# Mutations in a minibinder against a DUF4352 domain

A tyrosine in a loop near the target's C-terminus is the most distinctive residue of this site, offering both an aromatic ring for packing and a hydroxyl for hydrogen bonding. The target is a DUF4352 domain-containing protein from Acetoanaerobium noterae, and the binder is a helical miniprotein of 83 residues. All structures and binding changes described here are computed, and none has been checked by measurement.

Target sequence: MKKILIMLAMALLLTGCQAKEVSQEIQEVKEEPKTKQTLDVNVIGVTEHTEDKWDELEDGKKLILLEVSITNNSTDDYEFNPNYLLLNINSQKESISDKIPKDTEVLNGGYIKPGETLKGYVSFEVMENITDYEVYYEDYGDNSFKVK

Starting binder: GKLELSEEEIDKLVEAFVKQVEGSPLLKKFLKTAESKEEVEEQLTKEIRYFVKQMLDRPATDDSVAKIRIKAIEKLKEKGLLN

Predicted complex (target, then binder):
């Protein structure tokens, strides 16, 4: 029994509560929106790789590794799932890959509290000749938009 | 690379994944609003693949993921979370 039992006991998937950063300030009183609870998703870095933590990829493939920052600007906890990030190539949206380069801080799912930001990496396995793509965010709720 | 999971490991992951769905308003909303069996199967495959990678810190083979998906769908139907 490879200790998988402990991981399956799962205390796992729980939210990280991290009151981060913010040191300032709510002073920007935006006087309008009442439903503005918005989710701010940004791609803050992009790299490409030909191997994951375990193996080289198939010839002709690469990983596009995105560093993503997600801020919950609403007043309620937001249920984040990295599968909501999609890569659009030739009008086809691709899901994240479970292949991740070594020493990569993976973006994990969980609840993001109001005002908090979650950051980490996701990857997409694509053909190596792909140079044009768009990033989308689509949850099963009210968020559906282009990120870049 | 990928892990080929035993039947015991698969059963435990099915139980854990179904509990995750029970605690997820957005996944439950997806299951209620999905338009076809194919859409459910495709999306649950993606969710299970990532769930297993997170739980075990290593991806599982496609065959293992499919076995988890088949059993998870059965359990979700039994619990009234999927038609």
């Amino acid at each position: 029994m490879k200790k998988i039992l402990i991981m399956l006991a799962m205390a796992l998937l729980l939210t990280g509560c991290q009151a981060k950063e913010v040191s300032q300030e709510i002073q920007e009183v935006k006087e309008e929106p009442k439903t503005k609870q918005t989710l701010d998703v940004n791609v803050i870095g992009v790299t490409e790789h030909t191997e994951d933590k375990w193996d080289e990829l198939e010839d002709g493939k690469k990983l596009i590794l995105l560093e993503v920052s997600i801020t919950n600007n609403s007043t309620d906890d937001y249920e984040f799932n990295p599968n909501y990030l999609l890569l659009n190539i030739n009008s086809q949206k691709e899901s994240i890959s479970d292949k991740i380069p070594k020493d990569t801080e993976v973006l994990n799912g969980g609840y993001i509290k109001p005002g908090e930001t979650l950051k980490g990496y996701v990857s997409f396995e694509v053909m190596e000749n792909i140079t044009d793509y768009e990033v989308y965010y689509e949850d099963y709720g009210d968020n559906s938009f282009k990120v870049k | 690379g990928k892990l080929e999971l035993s039947e015991e490991e698969i059963d435990k992951l099915v139980e854990a994944f179904v509990k995750q769905v029970e605690g997820s308003p957005l996944l439950k909303k997806f299951l209620k609003t999905a338009e076809s069996k194919e859409e459910v199967e495709e999306q649950l495959t993606k969710e299970i693949r990532y769930f297993v990678k997170q739980m075990l810190d290593r991806p599982a083979t496609d065959d293992s993921v499919a076995k988890i998906r088949i059993k998870a769908i059965e359990k979700l139907k039994e619990k009234g979370l999927l038609n």

The tyrosine is target Y140, which initially sits between the binder's helices 2 and 3. Helix 3 continues past target N81, N83 and S95 toward D98 and N108, and the following binder loop meets target W54. Each design mutates the running best, which at first is the starting binder.

## Helices 2 and 3 and their surroundings

L26→M yields a binder predicted to grip the target far more firmly than the starting design. In helix 2, the leucine packs against target E79, Y84, D139 and Y140, while its backbone hydrogen bonds to E79. Methionine keeps these contacts except Y84, and adds G141. Its longer, unbranched side chain probably follows the Y140 loop more closely. M26 is carried forward.

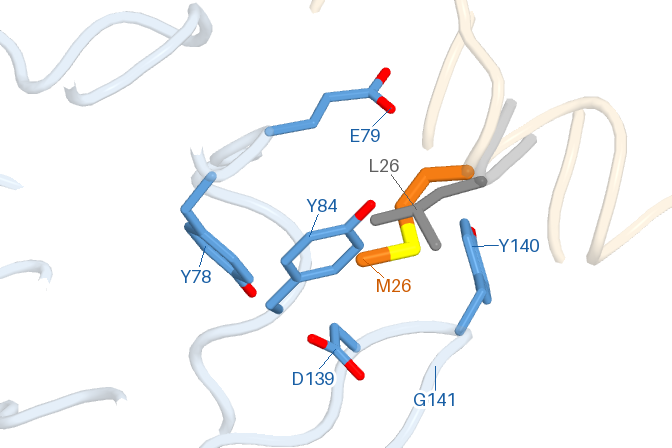
L26→M near target E79, Y84 and D139 to G141, with the old side chain gray, the new one orange and target residues blue. Throughout, dashed lines are the polar contacts of just the one model drawn; a bond that most other predictions lack is treated as absent in the text.

The computed verdict on G23→Q/K29→F/R49→H is a large loss. Position 23 in helix 1 only grazes target Y111 with either residue. In helix 2, K29 rests on target G141 whereas F29 rests on Y140, and in helix 3, H49 replaces packing on target D98 with a hydrogen bond. The binder shifts, its K2 gains a salt bridge to D98, and its M26 leaves G141. No one mutation can be blamed, and the set is dropped.

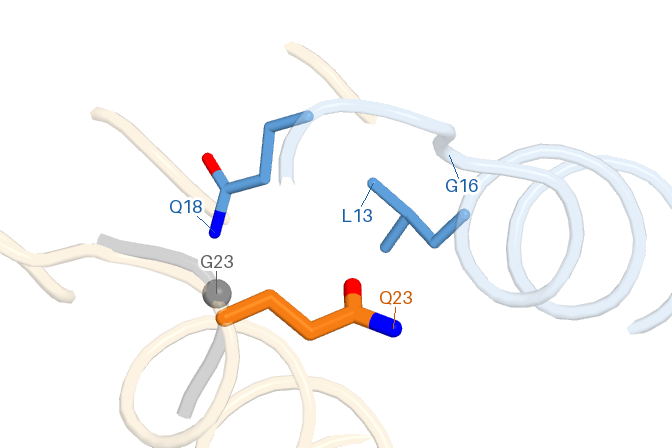
G23→Q with target L13, G16 and Q18.

Our model suggests that E47→I severely hinders recognition of the target. The glutamate in helix 3 hydrogen bonds to target N81, N83 and Y140, and packs on N83. With isoleucine, no reliable bound arrangement emerges. A hydrocarbon side chain would leave these polar groups without their partner, a likely reason for the loss.

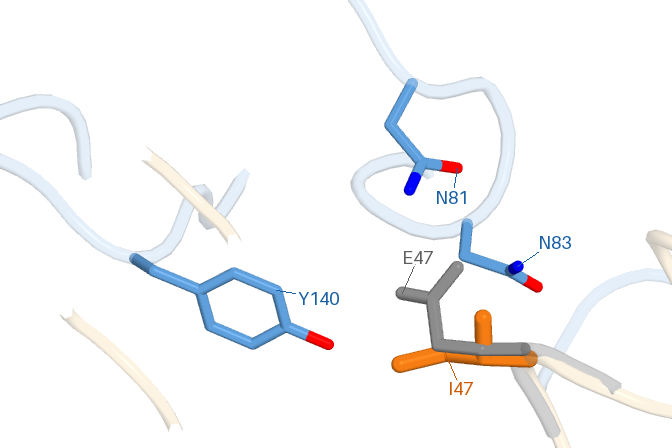
E47→I laid onto the earlier pose, with target N81, N83 and Y140.

Q20→T/K46→R/Y50→K gives a binder expected to hold the target far less firmly than the running best. Q20 in helix 1 has no stable contact, but in helix 3, K46 hydrogen bonds to and packs on target S95, and Y50 packs on target P82. The variant cannot be placed with confidence. Losing an aromatic ring against proline is a plausible cause, although the other mutations may contribute.

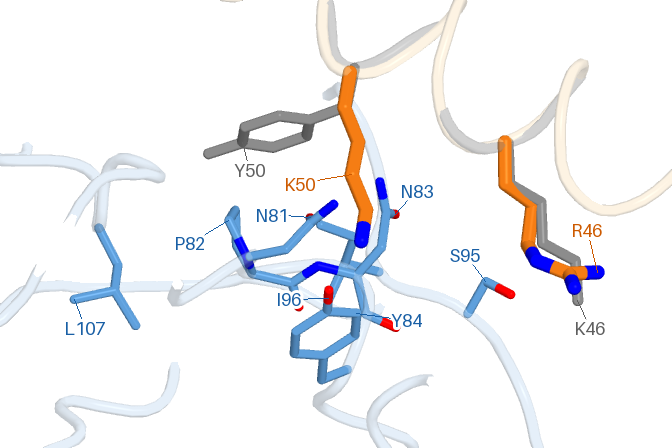
Y50→K and K46→R laid onto the earlier pose, with target P82, S95, I96 and L107.

## Helix 1

Tested alone, G23→Q receives a neutral predicted verdict. Glutamine merely brushes target Y111, as glycine does, and binder P59 picks up packing on target W54. The earlier loss with G23→Q therefore probably involves F29, H49 or the combination. Glycine stays.

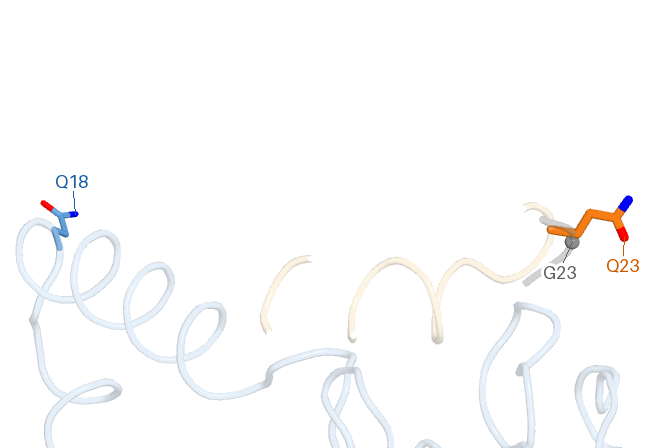
G23→Q with target Q18.

The model indicates that E8→P leaves recognition essentially unchanged. Neither residue makes a lasting target contact. Proline can disrupt a helix, but it is often tolerated in the first turn, where this position lies. It is not adopted.

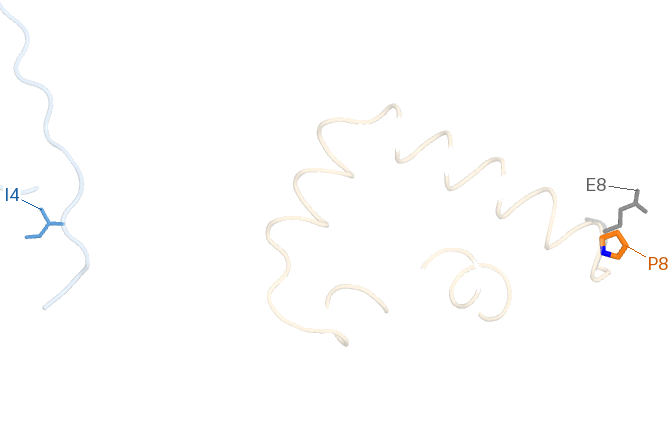
E8→P with target I4.

## The surface around target W54 and D98

K53→R in the binder is predicted to give a firmer grip than the running best. The helix 3 lysine packs on target D98 and I100. Arginine keeps both and adds a hydrogen bond to the D98 backbone, probably helped by the reach and multiple donors of its guanidinium group. The pose shifts, bringing binder P59 onto target W54 and breaking the hydrogen bond from binder Q54 to target N108. R53 is carried forward.

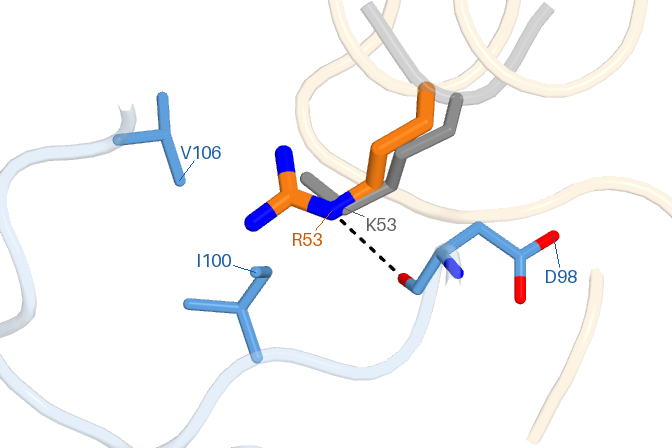
K53→R with target D98, I100 and V106.

For K29→Y/Q54→N/R58→H, the computed verdict is a gain. Y29 packs on target Y140, where lysine lay against G141. The shorter amide of N54 restores the hydrogen bond to target N108, against which glutamine only packed. H58, in the loop after helix 3, rests on target W54 as arginine did.

Binder R53 also gains packing on W54 and binder D57 a backbone hydrogen bond to it, while M26 loses contact with target Y78 and G141. Ring packing and the restored bond could both help, but their effects are not separated. All three mutations are carried forward.

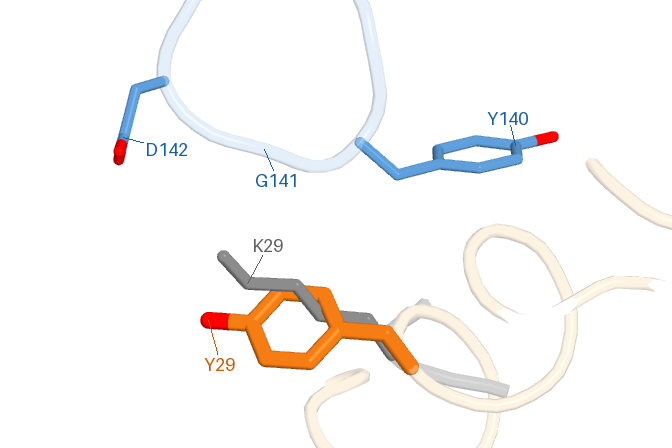
K29→Y with target Y140, G141 and D142.

## The binder's N-terminal loop and helix 1

According to the model, K2→R has no clear effect on recognition. The lysine forms a salt bridge with target D98. Arginine keeps it and engages target E56 through a salt bridge, packing and a backbone hydrogen bond, but also approaches the positive charge of target K99. Binder M26 regains target G141, while binder P59 leaves D98. These changes may cancel, and K2 stays.

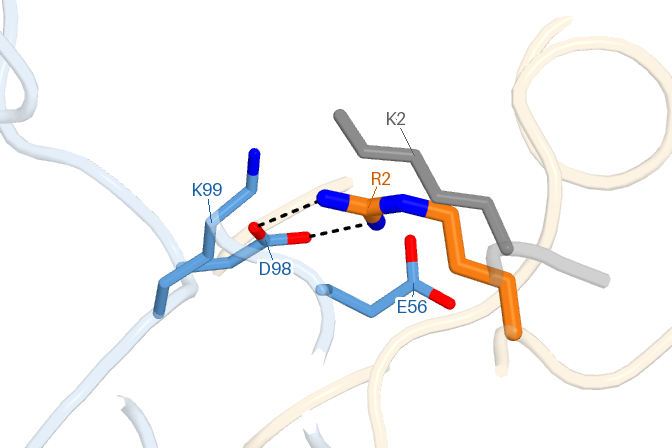
K2→R with target E56, D98 and K99.

K12→R yields a binder predicted to grip just as firmly as the running best. This helix 1 position touches target L5 and L8 in the starting model, but here neither lysine nor arginine has a persistent contact. The charge is preserved, and the mutation is not kept.

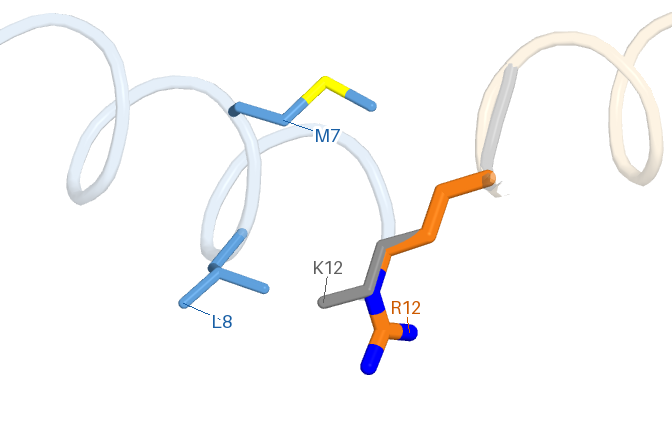
K12→R with target M7 and L8, the old binder laid onto the new pose.

The predicted verdict on K12→I is neutral. Isoleucine removes the charge and offers a hydrophobic surface, yet also finds no steady partner on the target. Position 12 appears to contribute little to recognition and remains lysine.

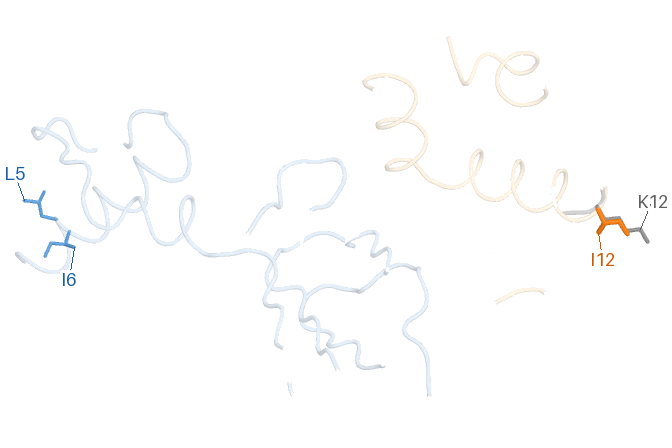
K12→I with target L5 and I6.

## Contacts with target Y140, N108 and D98

Modelling suggests that M26→L/E42→S/H58→R strongly impairs recognition. L26 keeps the backbone hydrogen bond and packing with target E79, but touches Y84 in place of D139 and Y140. Position 42 in helix 3 has no stable contact with either residue, and R58 packs on target W54 as histidine does. Binder Y29 loses target Y140, and binder K2 loses its salt bridge to target D98. Given the earlier result for L26→M alone, the return to leucine is the leading suspect.

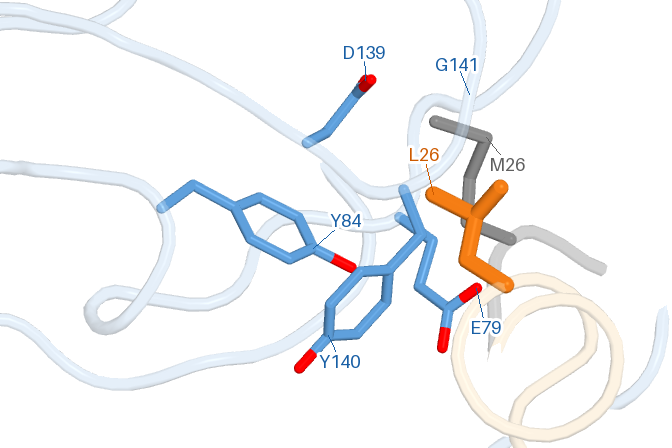
M26→L with target E79, Y84, D139, Y140 and G141.

N54→T gives a binder expected to hold on about as firmly as the running best. Asparagine hydrogen bonds to target N108, whereas the shorter threonine hardly reaches it. That bond seems dispensable, so it is unlikely to explain on its own the gain from K29→Y/Q54→N/R58→H. N54 stays.

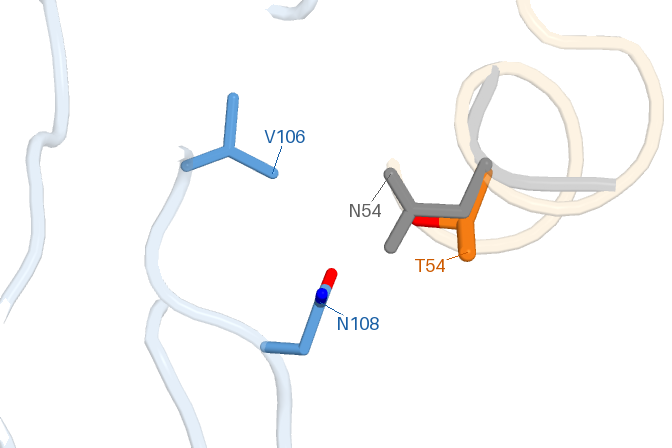
N54→T with target V106 and N108.

L3→K/G23→L/R49→A draws a computed verdict of a large loss. Position 3 in the N-terminal loop has no steady contact before or after, and L23, like glycine, only skims target Y111. Alanine removes the packing of R49 on target D98. The pose shifts, binder K2 and P59 also lose D98, and binder N54 loses its bond to target N108. R49 may help hold the binder against D98, since both designs replacing it fare poorly, but neither isolates it.

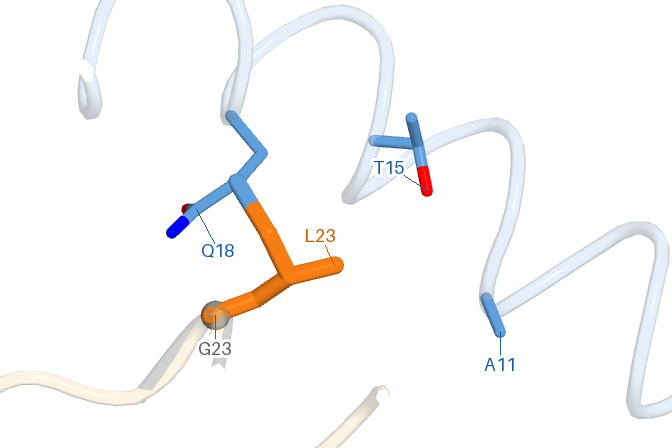
G23→L with target A11, T15 and Q18, the old binder laid onto the new pose.

Our model suggests that M26→R hinders recognition. Arginine keeps the backbone bond to target E79, packs on target Y78, Y84 and D139, and forms a salt bridge with D139. However, it gives up methionine's packing on E79 and Y140, and binder L27, Y29 and E47 lose their contacts with Y140 too. The new charge pair apparently cannot make up for loosening the cluster around this tyrosine.

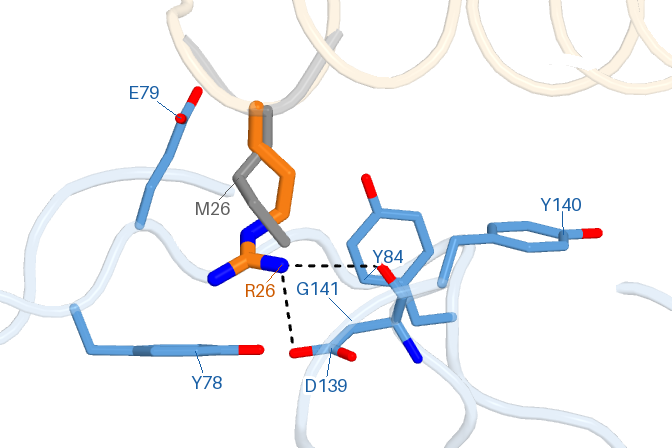
M26→R with target Y78, E79, Y84, D139 and Y140.

E4→Q/E47→N/H58→M yields a predicted grip comparable to that of the running best. Position 4 in the N-terminal loop has no lasting contact in either form, and M58 takes over packing on target W54. N47 loses target N83 but still hydrogen bonds to N81 and Y140. Binder K2 loses its salt bridge to target D98, and M26 loses target D139. Set beside E47→I, this suggests that position 47 needs hydrogen bonding more than negative charge. The set is not adopted.

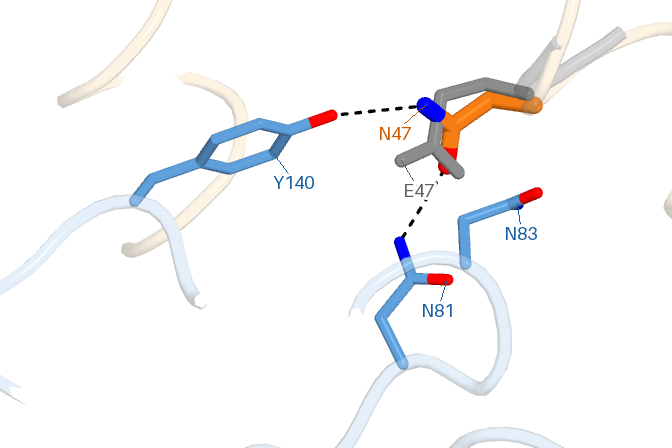
E47→N with target N81, N83 and Y140.

## Helix 3 and the following loop

The computed verdict for A60→S is neutral. Both small side chains in this loop lie at the fringe of target D98, and the added hydroxyl gains no hydrogen bond to the target. Alanine stays.

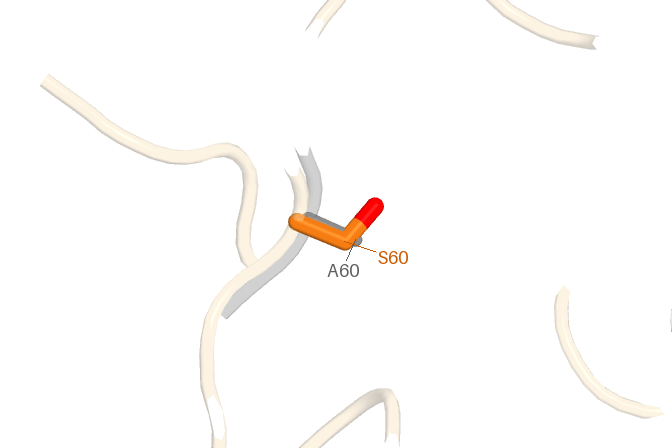
A60→S, with no target residue close enough to be drawn.

The model indicates that K37→M does not affect recognition. Neither residue at this position early in helix 3 has a stable target contact, which probably explains why the charge can be removed. The running best is unchanged.

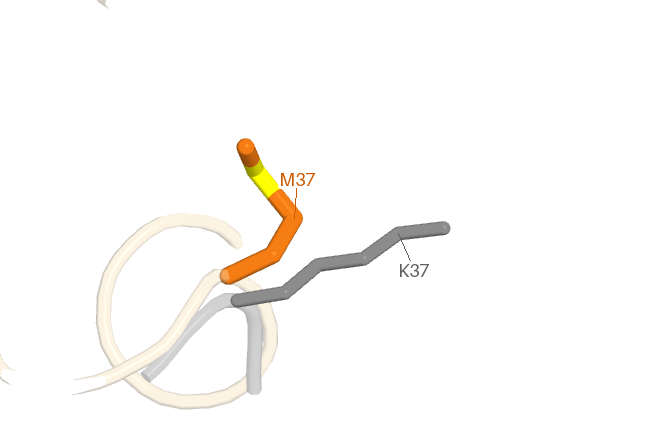
K37→M, with no target residue close enough to be drawn.

L13→F/K46→E/L56→V gives a binder predicted to grip far less firmly than the running best, and its bound position is uncertain. L13 in helix 1 and L56 in helix 3 have no steady target contacts, though changing them could disturb the binder's own packing. K46→E replaces the lysine bonded to target S95 with a shorter side chain of opposite charge. Both designs that replace K46 lose a reliable pose, but each carries other mutations.

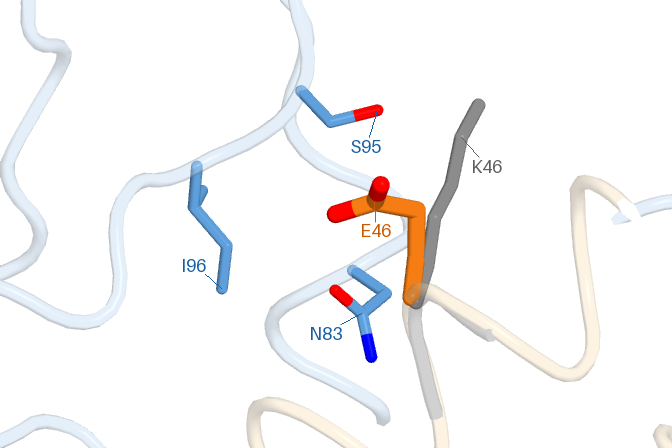
K46→E with target N83, S95 and I96.

## What the target asks of a binder

The best design overall combines L26→M/K29→Y/K53→R/Q54→N/R58→H. Its interface is modelled with confidence, and it is predicted to bind far better than the starting design.

Final binder: GKLELSEEEIDKLVEAFVKQVEGSPMLKYFLKTAESKEEVEEQLTKEIRYFVRNMLDHPATDDSVAKIRIKAIEKLKEKGLLN

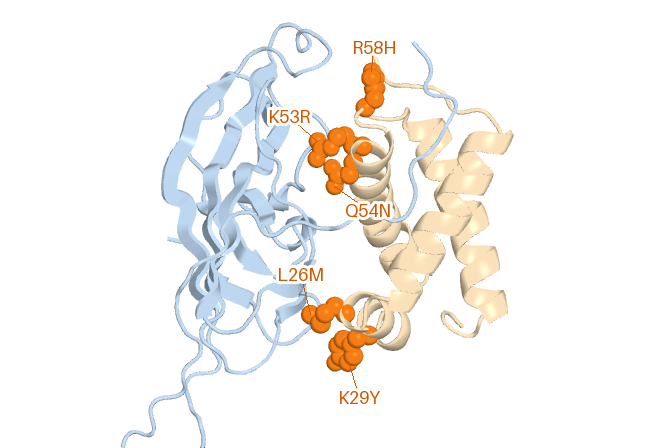
The final complex, with the target pale blue, the binder pale orange and the side chains that differ from the start as orange spheres.

The predictions favor close packing around target Y140 by binder M26, L27, Y29, F30 and Q43. Position 26 does best with flexible, nonpolar methionine, ahead of branched leucine or charged arginine. Position 47 appears to need a polar side chain, such as glutamate or asparagine, that bonds to target N81 and Y140.

Further along helix 3, the predictions favor arginine at binder position 53, reaching the backbone of target D98. Less directly, they support keeping lysine at 46 against target S95, arginine at 49 against D98 and tyrosine at 50 against P82. Histidine and methionine both appear acceptable at 58 against target W54, while positions 8, 12, 37, 54 and 60 tolerate the mutations tried.

The changes the predictions argue against are placing a hydrophobic residue at position 47, stripping contacts from target D98, and trading packing on Y140 for a nearby salt bridge.